# Side-chain changes in a nanobody against a phage associated protein

The target is a phage associated protein, with the sequence: MNYIHFFSVELPDFMARNNQVAQTLGFGSERYWFWTVDAIAEICKKYHDDELVVKQFGLLFEWLEKQAEGVAQ

The starting binder is a nanobody (VHH), numbered sequentially along its chain: QVQLVESGGALVQPGGSLRLSCAASGFTDGYLMASWYRQAPGKEREWVAAIMVVVGRRSYEDSVKGRFTISRDDARNTVYLQMNSLKPEDTAVYYCARRVREDGKGQTYWGQGTQVTVSS

Here is the predicted structure of the unmutated complex.
Amino acid sequence: MNYIHFFSVELPDFMARNNQVAQTLGFGSERYWFWTVDAIAEICKKYHDDELVVKQFGLLFEWLEKQAEGVAQ
Amino acid sequence: QVQLVESGGALVQPGGSLRLSCAASGFTDGYLMASWYRQAPGKEREWVAAIMVVVGRRSYEDSVKGRFTISRDDARNTVYLQMNSLKPEDTAVYYCARRVREDGKGQTYWGQGTQVTVSS
């Protein structure tokens, strides 16, 4: 398991794409969340559901939901 | 062919409880997220609760927090919504949905709905 690659490449790439999708679909919109769920699941599968990777995305997903609070899901 | 079937909707008095079930069949892969939505007469469908399976996170719309609980039973391929302290405002058709990955893309499947009525 290469955690340096995950934190230095994979996670930053996810955040960049998430920001682009948020601008295109609307942050907190239903289609934004579908994309986000799909993307997280794909990365977790790529890393064989590694515990650290899964927990990192769990924390990140919670953060994104908190930022979108007050916007319809 | 994925099929979702809701059950458990009923007429109950305010303060009562119900447990909705969403049984799935025809899945060849696991699912990414399971959700409950509801639609009251004359209103738009609204999201109620979800579980993101991969990360194990459960989320709820503010008006149902502390009263509703989403859960799953993988052995029965079923997702539940436990509804406690029911209010007349909870009256709606409740729909379950599942997001799955098919051919490298996410797809959302919907059940037909189950009626929940909360009145005296």

All structures and binding effects described here come from computation rather than measurement.

1. The first variant carries V54M in the binder's CDR2, where valine rests against target A41 and C44. Relative to the starting design, which is the initial reference, the change is predicted to be unfavorable for binding. No reliable pose emerges to explain this, although the longer methionine may fit the site poorly. The change is dropped.

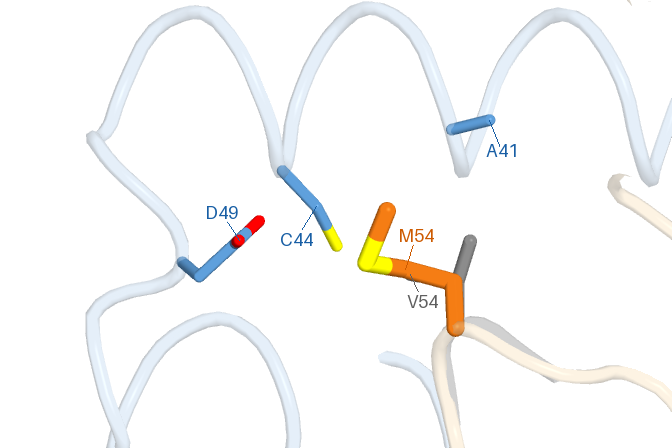
V54M beside target A41, C44 and D49, with the old side chain in gray, the new one in orange and target residues in blue. The close-ups each come from a single predicted structure, whose polar contacts are dashed; the text follows the consensus of the predictions, so the two can differ.

2. V54I and V55T alter adjacent binder valines, the first touching target A41 and C44, the second target F57 and G58. With both swapped in, the nanobody ends up a weaker predicted binder, and the reference stands. Its placement is uncertain, so extra bulk at position 54 and a hydroxyl at position 55 are only possible causes.

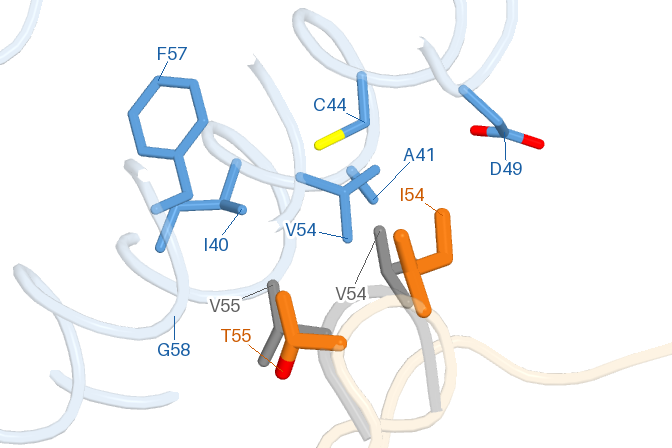
Binder changes V54I and V55T with target I40, A41, C44, D49, V54, F57 and G58.

3. R99K replaces a CDR3 arginine that lies against target F34 and forms a salt bridge with target D38. Once lysine is in the sequence, predicted affinity is far lower, and the change is discarded. The variant cannot be placed reliably, but since lysine is also positive, charge alone appears insufficient here.

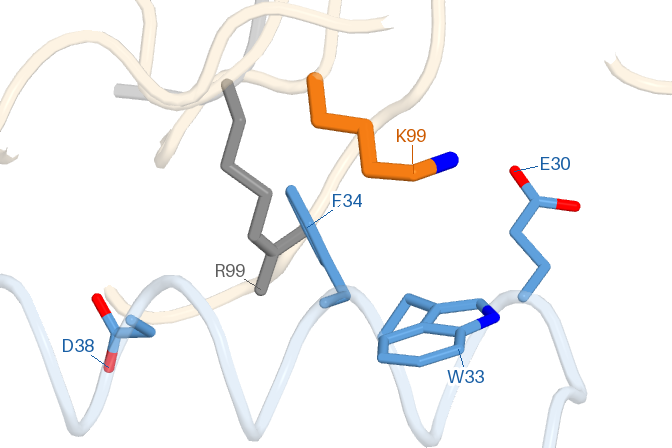
R99K with target E30, W33, F34 and D38.

4. This variant combines M52I, R57H and R99Y. In the reference, M52 touches target V37, I40 and F61; R57 lies on target F61 and pairs with E62 and E65; and R99 engages target F34 and D38. The combination is predicted to favor binding and becomes the reference. I52 retains target V37 and F61, H57 rests on F61 and E62 and hydrogen-bonds to E65, and Y99 covers F34 and D38, hydrogen-bonding to the latter. Binder R101 gains a salt bridge with target D38, while binder M33 loses target V37. Ring packing and the new bridge may offset the lost arginine bridges, but no single change can be credited.

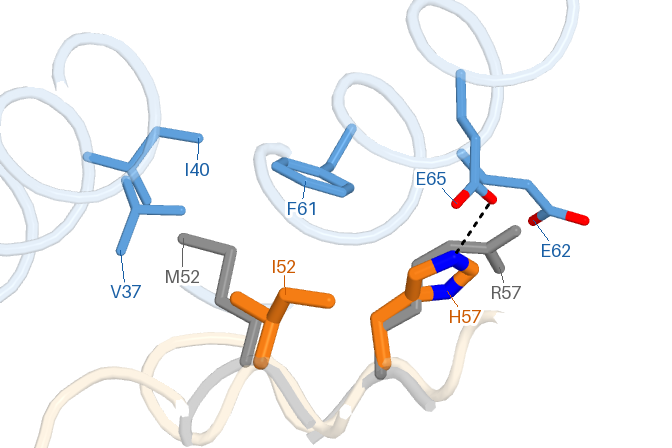
R57H and M52I with target V37, I40, F61, E62 and E65.

5. Y99F removes the hydroxyl that bonds to target D38, and R101I replaces an arginine paired with target D38 and E42. Swapping in both gives a far weaker binder in the prediction, and neither is kept. There is no dependable pose to inspect. Stripping two polar partners from an acidic patch is a plausible cause, though this variant does not separate the changes.

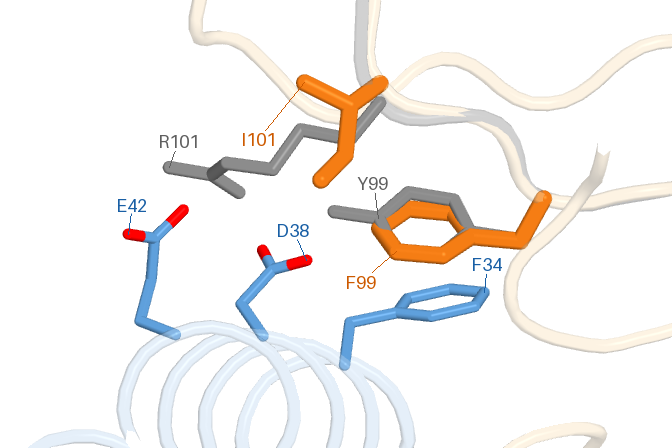
Y99F and R101I laid onto the earlier design's pose, with target F34, D38 and E42.

6. V55L lengthens the CDR2 side chain that meets target F57 and G58. With leucine in place, predicted affinity is far higher, and this variant becomes the reference. L55 keeps those contacts and also reaches target I40 and F61, while binder M33 regains target V37. The leucine probably fills a hydrophobic hollow that valine only partly occupies.

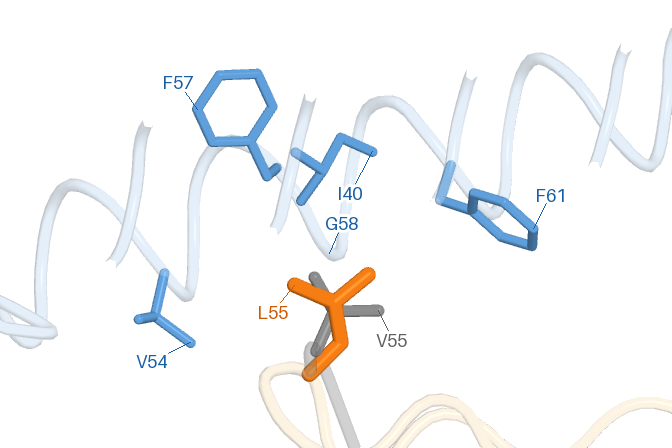
V55L with target I40, V54, F57, G58 and F61.

7. S59R replaces a CDR2 serine hydrogen-bonded to target E65, and Y99F alters a tyrosine that now touches only target F34. The computed effect on binding is unfavorable, so the reference is retained. R59 lies against target F61 and forms a salt bridge with E65, and F99 contacts target F34 and D38. These added contacts do not explain the loss.

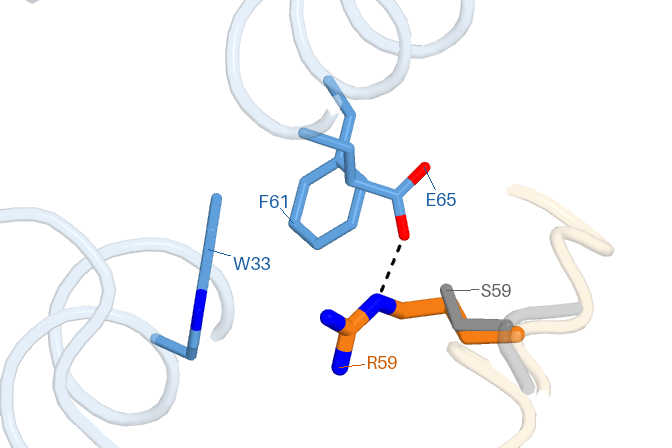
S59R with target W33, F61 and E65.

8. Y99F is next paired with R101K, changing the ring on target F34 and the arginine that bridges target D38 and E42. With these swapped in, the nanobody is expected to bind much like the reference, which stays. K101 preserves both salt bridges and F99 adds contact with target D38, while binder L32 loses target A41. Either positive side chain seems able to serve at position 101.

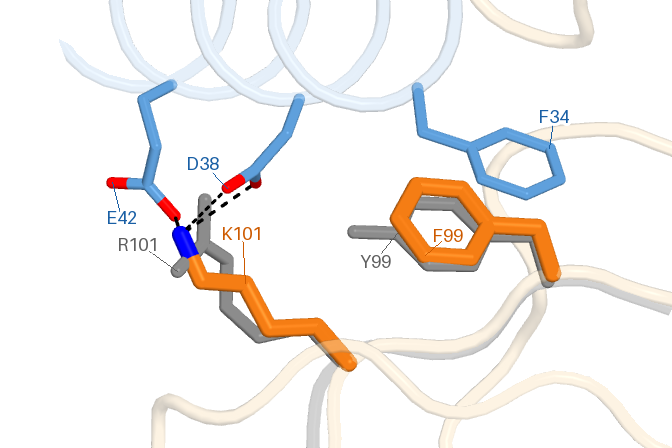
R101K and Y99F with target F34, D38 and E42.

9. M33V, V54T and R101K span all three binder loops. M33 touches target F34 and V37, V54 touches A41 and C44, and R101 pairs with D38 and E42. Once all three changes are present, modelled affinity is lower, and they are set aside. V33 keeps only target V37, T54 only C44, and K101 touches D38 but bridges only to E42. Reduced nonpolar packing at positions 33 and 54 is the likelier cause, since variant 8 tolerates R101K.

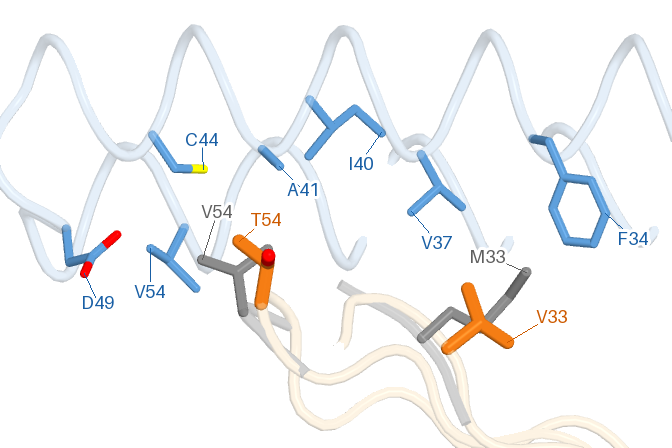
Binder changes V54T and M33V with target F34, V37, I40, A41, C44, D49 and V54.

10. S59R is combined with G106T in CDR3. The serine bonds to target E65, whereas the glycine has no persistent target contact. The pair is predicted to be unfavorable and is not adopted. R59 again meets target F61 and pairs with E65, T106 only grazes target D38, and binder L32 loses target A41. Both variants containing R59 fare worse, suggesting that its salt bridge may not repay the cost of desolvating and immobilizing a long side chain.

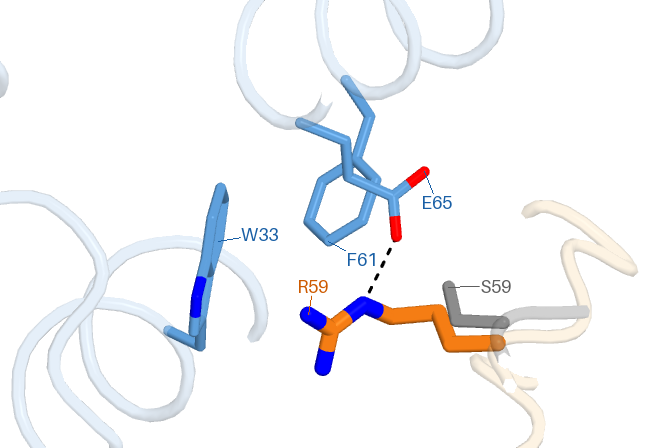
S59R beside target W33, F61 and E65.

11. L32S shortens a CDR1 leucine that rests on target D38 and A41. Swapping in serine leaves a weaker predicted binder, so leucine stays. S32 makes only glancing contact with target V37 and D38, and binder M33 loses target V37. A small polar residue probably covers this helix surface less well and gives its neighbor less support.

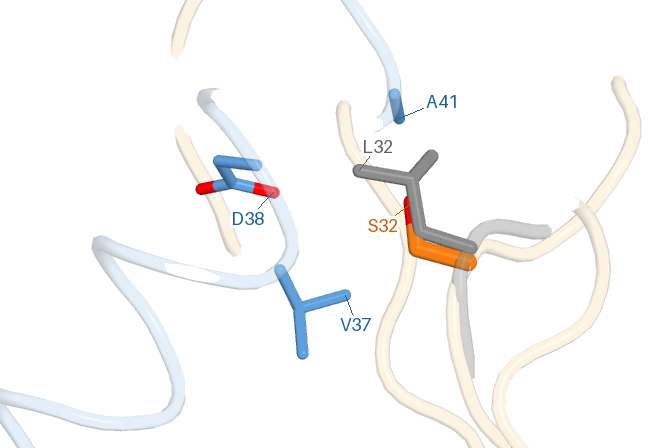
L32S with target V37, D38 and A41.

12. Y99F is now made alone, at the tyrosine lying against target F34. With phenylalanine in the sequence, predicted affinity is essentially unchanged, and the reference remains. F99 touches target F34 and D38, and the hydroxyl appears dispensable. This points to S59R as the liability in variant 7 and, less directly because the background differs, to R101I in variant 5.

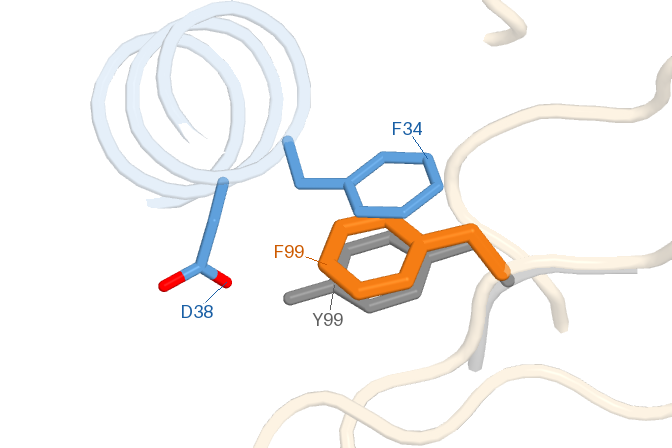
Y99F with target F34 and D38.

13. This variant carries L55I, R101K and K105E. Binder L55 contacts target I40, F57, G58 and F61, R101 pairs with target D38 and E42, and K105 has no stable partner on the target. Together the changes have no clear effect on predicted binding, and none is carried forward. I55 loses target I40, K101 bridges only to D38, and binder M33 loses target V37, while E105 remains unengaged. The contacts do not explain why these losses cost so little.

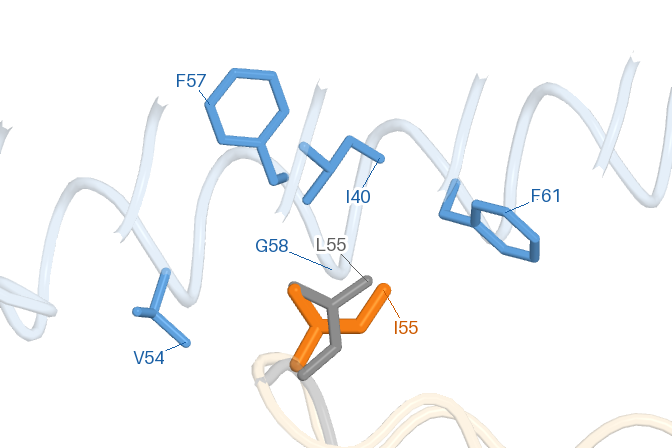
L55I with target I40, V54, F57, G58 and F61.

14. Y99F and G106T are made together, at the tyrosine on target F34 and the glycine without a lasting contact. With both swapped in, the nanobody ends up a stronger predicted binder and becomes the reference. F99 keeps target F34, and both new residues settle against target D38, although binder L32 loses target A41. Because Y99F alone is neutral, the gain probably depends on T106. It may also need F99, since T106 only brushes the target alongside Y99 and R59 in variant 10.

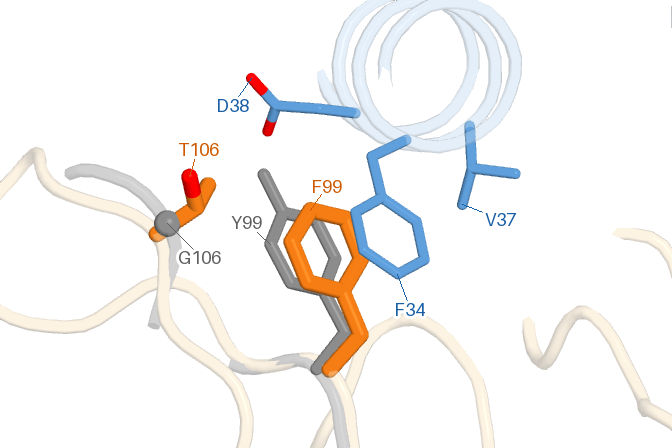
Y99F and G106T with target F34, V37 and D38.

15. S59D replaces the serine that hydrogen-bonds to target E65. Once aspartate is in the sequence, computed affinity is lower, and serine is retained. D59 places its negative charge near target E65, and the salt bridge between binder K65 and target E69 disappears. Repulsion from this acidic stretch of helix is the likely reason.

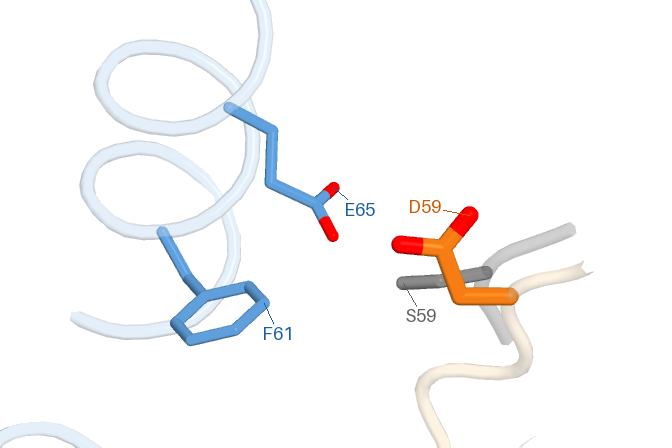
S59D with target F61 and E65.

16. L32I, S59G and F99Y alter the leucine on target D38, the serine bonded to target E65 and the ring on target F34 and D38. The set is predicted to be strongly unfavorable, and the reference stands. I32 touches target D38 and A41, G59 scarcely reaches E65, and Y99 keeps only F34. Binder V54 also loses target A41, and binder T106 loses target D38. The missing hydrogen bond and looser packing may add up, but the individual contributions are unresolved.

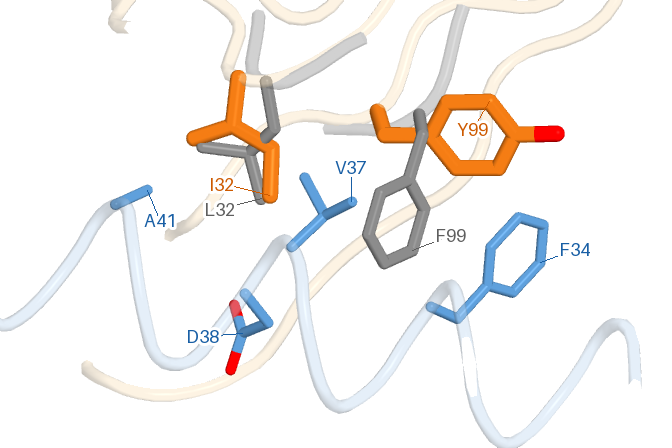
L32I and F99Y with target F34, V37, D38 and A41.

The best design overall is variant 14, which carries M52I, V55L, R57H, R99F and G106T relative to the start. It is predicted to bind far better than the starting nanobody, and its interface is modelled with confidence.

Its sequence is: QVQLVESGGALVQPGGSLRLSCAASGFTDGYLMASWYRQAPGKEREWVAAIIVVLGHRSYEDSVKGRFTISRDDARNTVYLQMNSLKPEDTAVYYCARFVREDGKTQTYWGQGTQVTVSS

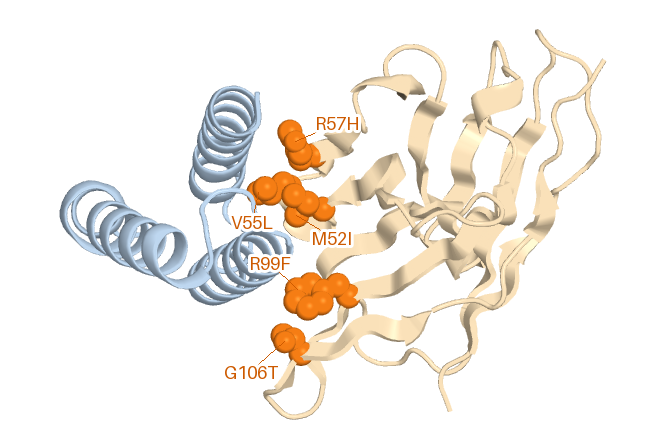
The whole final complex, with the target in pale blue, the binder in pale orange and the side chains that differ from the start as orange spheres.

Against this target, the predictions favor a hydrophobic CDR2 core with polar partners for the acidic residues around it. Leucine at binder position 55, reaching target I40, F57, G58 and F61, gives the clearest single gain, although isoleucine is tolerated in one combination. Beside it, binder I52 covers target V37 and F61, and binder V54 fits against target A41 and C44. In CDR1, the sizeable nonpolar L32 and M33 are favored.

Near target F34, D38 and E42, the predictions favor an aromatic ring at binder position 99, a positive side chain at 101, and threonine at 106 in combination with F99. Near target E65, they favor the compact hydrogen-bonding binder residues H57 and S59.

The predictions argue against lysine at binder position 99, serine at 32 and aspartate at 59, and against enlarging V54. On the less direct evidence of combined changes, they also disfavor threonine at 54 or 55, arginine or glycine at 59, and loss of the charge at 101. An added salt bridge does not by itself ensure better predicted binding.